# Nanobody substitutions against a polyhydroxyalkanoic acid system protein

The target is a polyhydroxyalkanoic acid system protein from Pseudomonadota.

Target sequence: MAFINGPVPESFERRVTATAREFERDLRQAWPGVEGGAASLRFRLQDGAQRLVIDIEPAGVRRLGLFELPQLIVRYGFGPGEEAARRALLARLDRAMQKGGG

Starting nanobody: EVQLVESGGGVVQPGGSLRLSCAASGFTSLIYKMYWYRQAAGIERELIASITLGGSTYYVDSVKGRFTISRDNSENTMYLQMNSLRAEDTGLYYCAAVTKPKTDDDEDIIPLYWGQGTLVTVSS

Every structure and binding outcome here is a computational prediction, and none comes from an experiment.

## Tyr58Lys

The binder's Tyr58, numbered sequentially along the chain, sits in CDR2 and has no lasting contact with the target. What happens with lysine in its place?

The substitution is predicted to stabilize the complex, and this variant becomes the working design. Lys58 rests against the target's Glu57 and forms a salt bridge with it, probably because a long, positive side chain can reach an acid that tyrosine leaves unused. In CDR3, the binder's Asp104 also gains a backbone hydrogen bond to target Arg15, and its Asp106 gains a salt bridge with the same arginine.

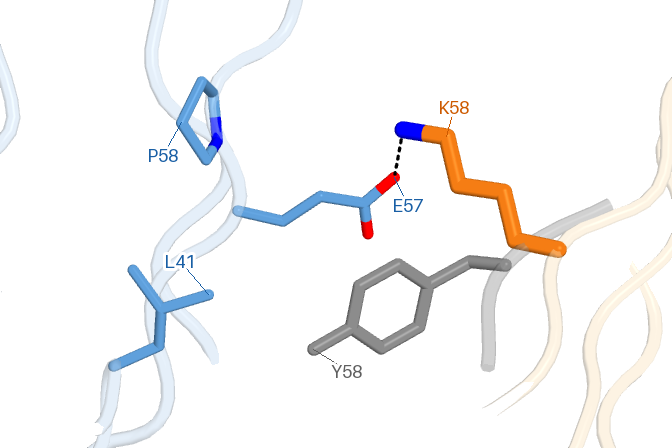
Tyr58Lys, with the old side chain in gray, the new one in orange and target residues Leu41, Glu57 and Pro58 in blue. These views use one predicted model apiece and draw its polar contacts as dashes; the text counts only contacts that most of the models share.

## Val98Arg/Asp106Lys

In CDR3, Val98 lies against target Glu13. The binder's Asp106 touches target Arg15 and Val16, pairs with the arginine's charge and hydrogen-bonds to Thr17. How do positive side chains fare at both positions?

They underperform badly in silico, and no reliable binding arrangement emerges. Lysine facing Arg15 would turn attraction into repulsion, though the bulky Arg98 could also be responsible.

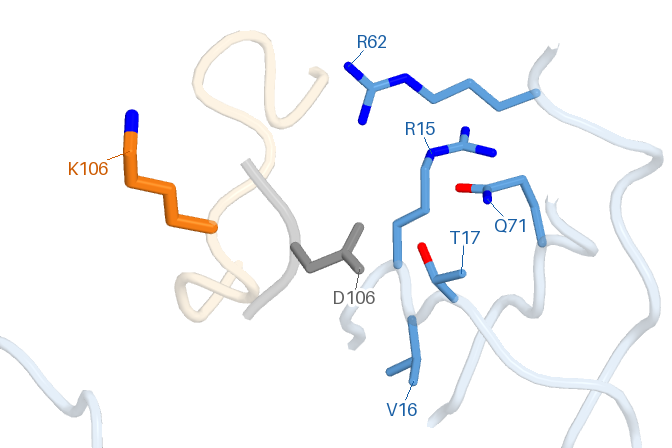
Asp106Lys with target Arg15, Val16, Thr17, Arg62 and Gln71.

## Leu112Phe

Leu112 in CDR3 shares a backbone hydrogen bond with target Ser11 and nestles against Ser11, Phe12 and Glu13. Does an aromatic ring suit this spot?

Phenylalanine is expected to reduce affinity. It keeps those contacts and reaches target Arg75, but the binder's Asp104 loses its hydrogen bond to target Arg15, and Asp106 loses its salt bridge. Accommodating the ring may shift the rest of the loop.

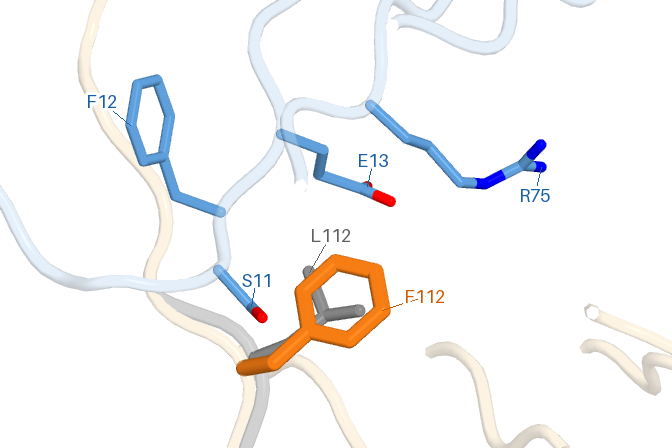
Leu112Phe beside target Ser11, Phe12, Glu13 and Arg75.

## Leu112Tyr

The working design still has Leu112 lying along the target strand from Ser11 to Glu13. What does tyrosine do there?

It is predicted to destabilize the complex severely, leaving the nanobody without a dependable placement. The ring and its polar hydroxyl may be too much for a site that accommodates leucine.

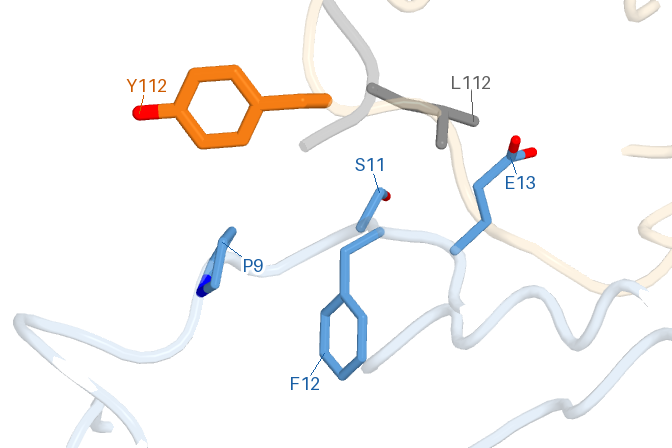
Leu112Tyr overlaid on the working design's pose, with target Pro9, Ser11, Phe12 and Glu13.

## Asp108Tyr/Pro111Ile

The binder's Asp108 only grazes target Glu13 and Arg14, while its Pro111 sits against target Pro9. What if these CDR3 residues become tyrosine and isoleucine?

A large drop in affinity is expected, and the bound geometry becomes uncertain. Losing proline's rigidity could loosen the loop, as could swapping an acid for a bulky ring, but this step cannot separate the two.

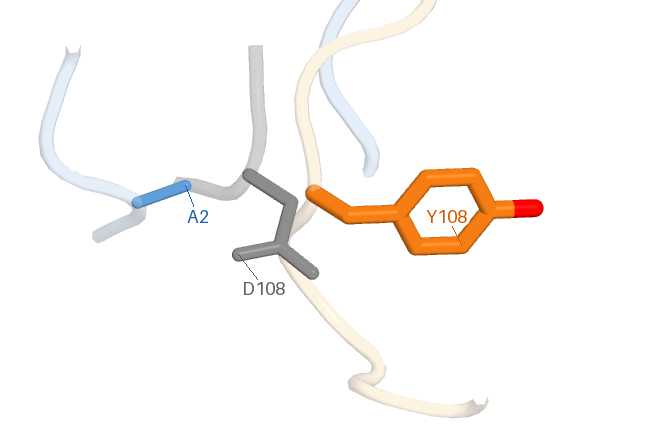
Asp108Tyr with target Ala2.

## Glu107Gly/Asp108Glu

Glu107 in CDR3 pairs backbone to backbone with target Arg15, and the neighboring Asp108 brushes target Glu13 and Arg14. What comes of removing the first side chain and lengthening the second?

The pair outperforms the working design in silico and is carried forward. Gly107 keeps the bond to Arg15 and adds a backbone hydrogen bond to target Arg14, while Glu108 remains at the fringe. Glycine's flexibility may let the loop settle against the target strand, although neither substitution is tested alone.

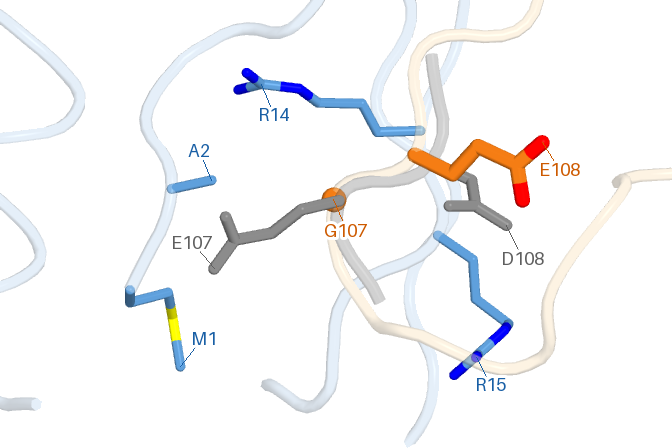
Glu107Gly/Asp108Glu with target Met1, Ala2, Arg14 and Arg15.

## Gly107Ile

The binder's Gly107 now holds target Arg14 and Arg15 through its backbone. How does isoleucine compare?

This step is predicted to destabilize the complex. Ile107 loses those bonds and merely skims Arg14, while the adjacent Asp106 gives up its salt bridge to target Arg15 and its hydrogen bonds to Thr17. A side chain that branches close to the backbone probably restricts the shape this loop needs.

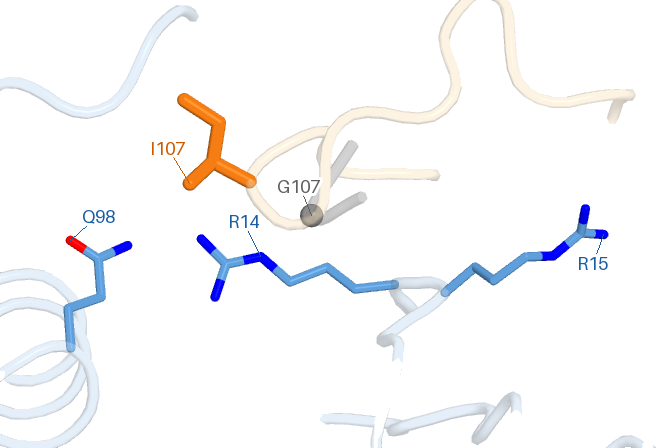
Gly107Ile near target Arg14, Arg15 and Gln98.

## Gly107Thr

Threonine is smaller and more polar than isoleucine. What happens when it replaces Gly107, the backbone partner of target Arg14 and Arg15?

It underperforms by a wide margin in silico, so glycine stays. Thr107 retains only a glancing contact with Arg14. The binder's Ile110 gains packing against target Glu13, but Asp104 loses its bond to target Arg15, and Asp106 loses its salt bridge and its contact with target Val16. Threonine branches just as isoleucine does, which suggests a shared problem of backbone shape.

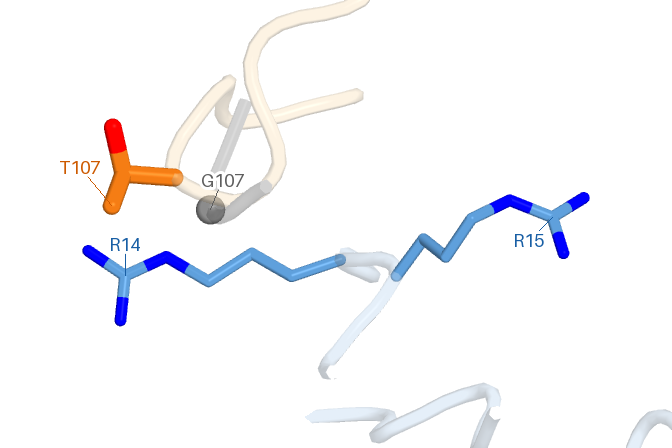
Gly107Thr next to target Arg14 and Arg15.

## Leu112Ile

The binder's Leu112 touches target Ser11, Phe12 and Glu13. Does it matter if isoleucine presents the same atoms with a different branch point?

It does: the substitution is expected to enhance affinity and joins the working design. Ile112 keeps the backbone bond to Ser11 and the packing against Ser11 and Phe12, but lets go of Glu13. Elsewhere, the binder's Asp106 settles against target Thr17, while Lys58 loses its packing with target Glu57 but keeps the salt bridge. Isoleucine favors extended backbones, which may suit pairing with the target strand here.

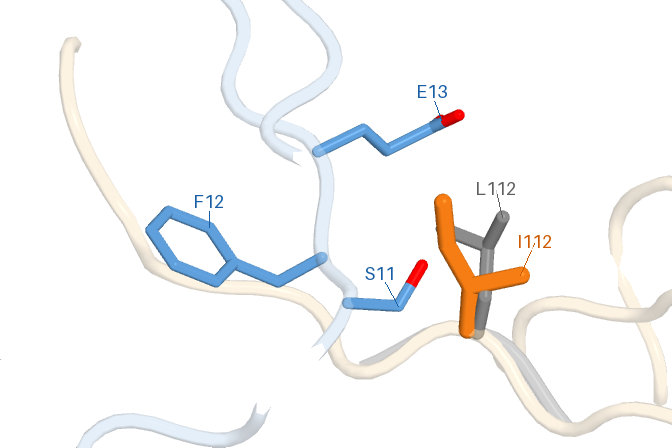
Leu112Ile alongside target Ser11, Phe12 and Glu13.

## Ile112Trp

Ile112 in the binder covers target Ser11 and Phe12. What does the much larger tryptophan bring?

The prediction is a strongly destabilized complex. Trp112 adds packing with target Glu13 and Arg75 and a hydrogen bond to Glu13, and framework Glu44 gains a salt bridge to target Arg51. However, the binder's Tyr35 loses its own hold on Glu13 and Arg75. The large ring seems to win its contacts by displacing more useful ones.

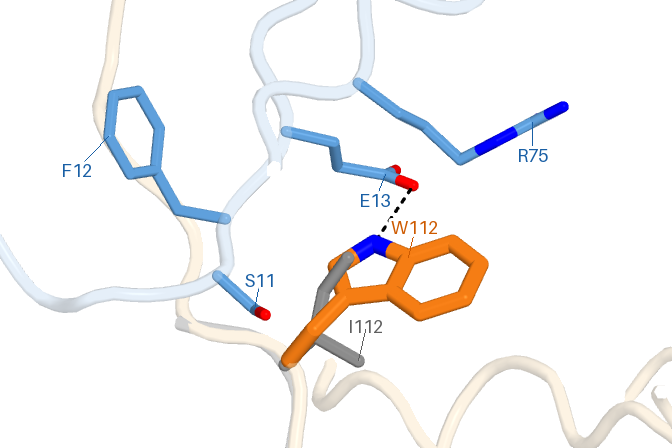
Ile112Trp with target Ser11, Phe12, Glu13 and Arg75.

## Tyr32Asp

Tyr32 in CDR1 makes no consistent contact with the target. Does an aspartate there change anything?

The variant outperforms the working design in silico and replaces it. Asp32 has no steady partner either, although framework Glu44 picks up a salt bridge with target Arg51. An indirect effect on charge or loop shape is possible, but the local contacts do not explain the gain.

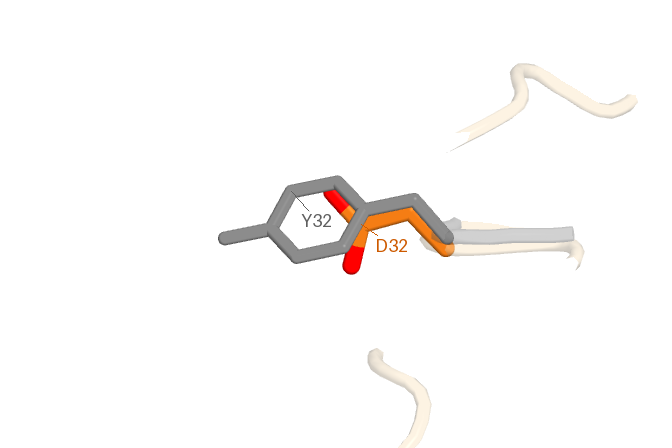
Tyr32Asp, with no target residue near enough to draw.

## Leu53Tyr

Leu53 in CDR2 also lacks a regular partner on the target. What is the effect of tyrosine here?

Expected affinity is essentially unchanged, and leucine stays. Tyr53 does not engage the target either, which is probably why the swap matters so little.

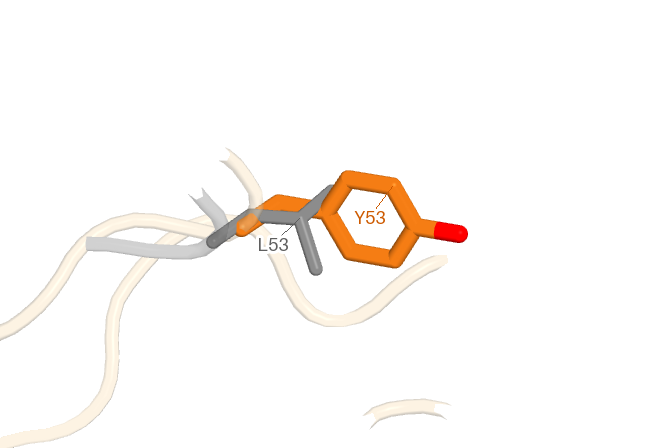
Leu53Tyr, with no target residue within drawing range.

## Ile110Phe

Ile110 in CDR3 both packs against target Glu13 and hydrogen-bonds to its backbone. How does phenylalanine do in that role?

It is expected to reduce affinity sharply. The backbone bond survives, but the packing disappears. A flat ring apparently cannot fill the space the way branched isoleucine does.

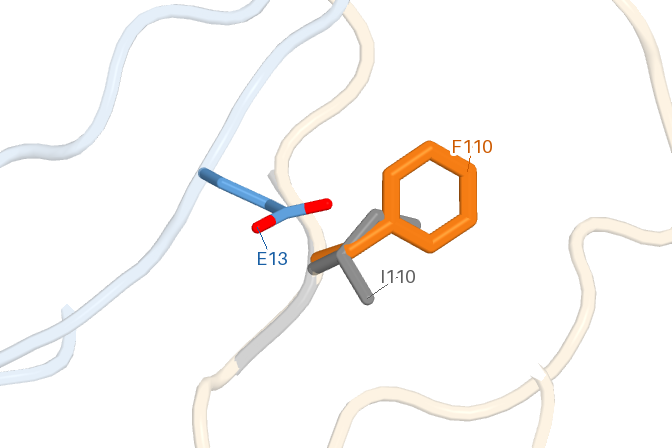
Ile110Phe beside target Glu13.

## Val98Tyr/Ile109Thr

The binder's Val98 touches target Glu13, and its Ile109 tucks against target Pro9, Phe12 and Arg14. What follows from making the first larger and the second polar?

Together they are predicted to destabilize the complex greatly, with no trustworthy bound structure. Threonine may be a poor match for the greasy Pro9 and Phe12, and tyrosine may crowd Glu13. Either or both could be the cause.

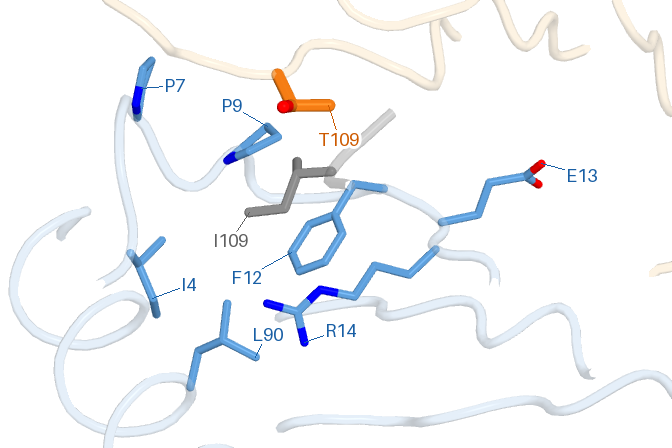
Ile109Thr overlaid on the working design's pose, with target residues including Ile4, Pro9, Phe12, Arg14 and Leu90.

## Ile112Arg

The binder's Ile112 rests on target Ser11 and Phe12, next to the acidic Glu13. Is this a place for arginine?

Arginine underperforms heavily in silico and yields no convincing placement on the target. Along with the aromatic variants, this suggests that the site prefers a compact aliphatic side chain.

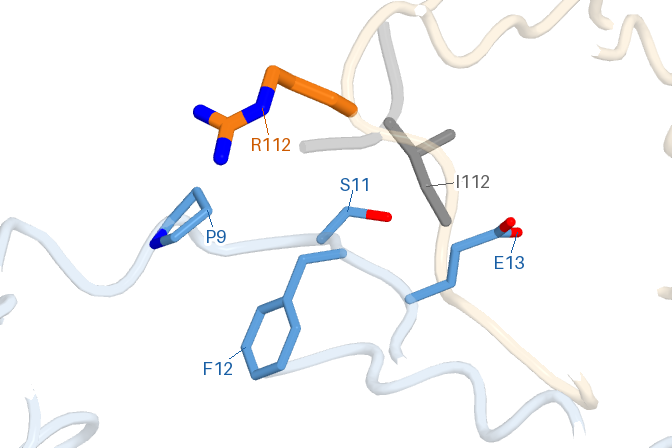
Ile112Arg overlaid on the working design's pose, with target Pro9, Ser11, Phe12 and Glu13.

## Lys58Asn/Ile110Val

The binder's Lys58 forms a salt bridge with target Glu57, and its Ile110 packs and pairs backbones with target Glu13. What if both side chains are shortened?

The combination is expected to reduce affinity. Neutral Asn58 scarcely reaches Glu57, and Val110 keeps the backbone bond but loses the packing. Both losses plausibly contribute, in unknown proportions.

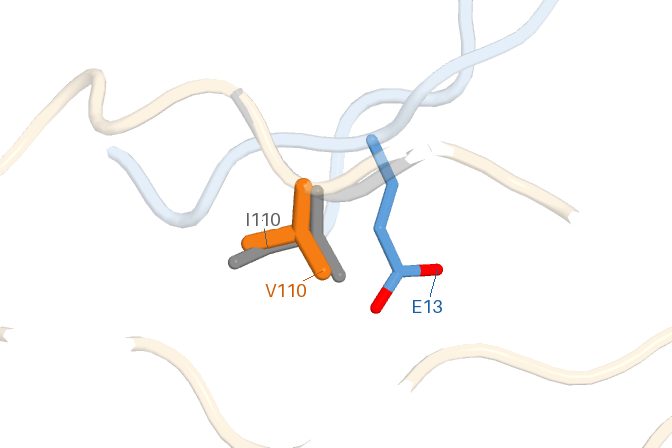
Ile110Val next to target Glu13.

## Asp104Ser

Asp104 in CDR3 makes a backbone hydrogen bond to target Arg15. Does serine behave differently?

Predicted stability stays about the same, and the working design keeps aspartate. Ser104 makes the same bond, though the binder's Asp106 no longer packs against target Thr17. A contact made through the backbone probably depends little on which of these small side chains is present.

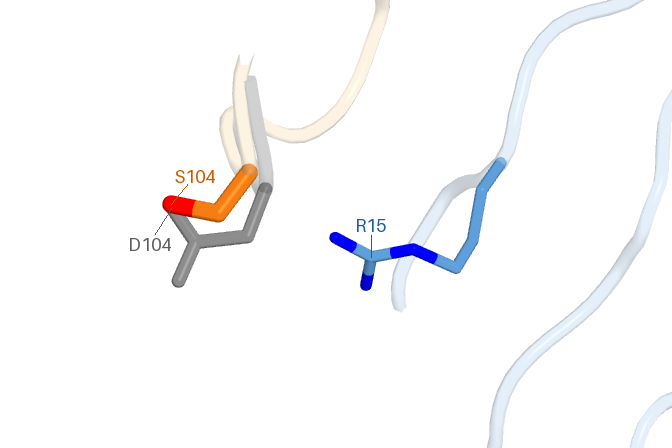
Asp104Ser with target Arg15.

## Asp106Trp

The binder's Asp106 forms a salt bridge with target Arg15, lies against Val16 and Thr17, and hydrogen-bonds to the backbone and side chain of Thr17. How does tryptophan fare there?

It is predicted to destabilize the complex drastically, and no well-defined binding mode remains. Tryptophan lacks the negative charge and is probably too large for this closely fitted polar site.

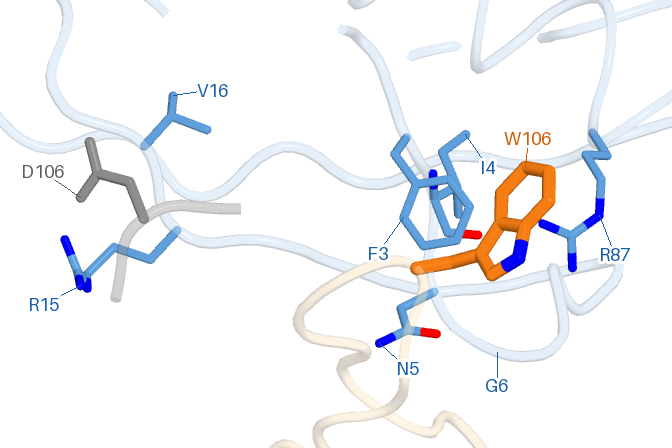
Asp106Trp overlaid on the working design's pose, with target residues including Phe3, Ile4, Arg15, Val16 and Arg87.

## Tyr32Asp/Tyr58Lys/Glu107Gly/Asp108Glu/Leu112Ile

The best design of the series carries these five substitutions. It far outperforms the starting nanobody in silico, and its interface is predicted with confidence.

Final sequence: EVQLVESGGGVVQPGGSLRLSCAASGFTSLIDKMYWYRQAAGIERELIASITLGGSTKYVDSVKGRFTISRDNSENTMYLQMNSLRAEDTGLYYCAAVTKPKTDDDGEIIPIYWGQGTLVTVSS

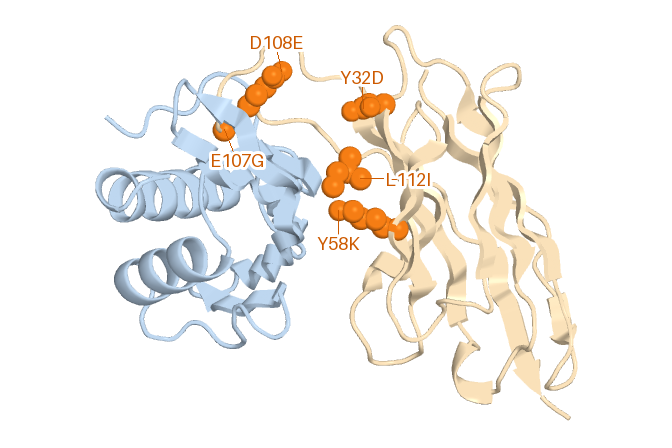
The whole final complex, with the target in pale blue, the binder in pale orange and the side chains that differ from the start as orange spheres.

## What this target wants from a binder

The predictions favor a CDR3 that runs along the target strand from Ser11 to Thr17, with binder residues 107, 110 and 112 pairing with the backbones of target Arg15, Glu13 and Ser11, respectively. Glycine suits 107, at least alongside Glu108, and isoleucine does best at 110 and 112. The binder's Asp106 supplies a short acid for target Arg15 and Thr17. Its Val98, Ile109 and Pro111 add nonpolar packing, although they are only changed in paired substitutions.

Outside CDR3, the predictions favor complementary charge, with the binder's Lys58 facing target Glu57 and its Glu44 facing target Arg42, Arg44 and Arg51. The final model also has the binder's Lys33 and Tyr35 engaging target Glu13, and its Trp114 on target Ser11, though these residues and Glu44 are never varied. Aspartate is preferred at binder position 32 for unclear reasons, while 53 and 104 tolerate the substitutions tried.

The changes to avoid in the binder, according to the predictions, are aromatic rings or arginine at 112, phenylalanine at 110, isoleucine or threonine at 107, and a bulky replacement for Asp106. Larger side chains can add contacts and still lower predicted affinity, so the favored design keeps CDR3 compact and closely fitted to the target strand.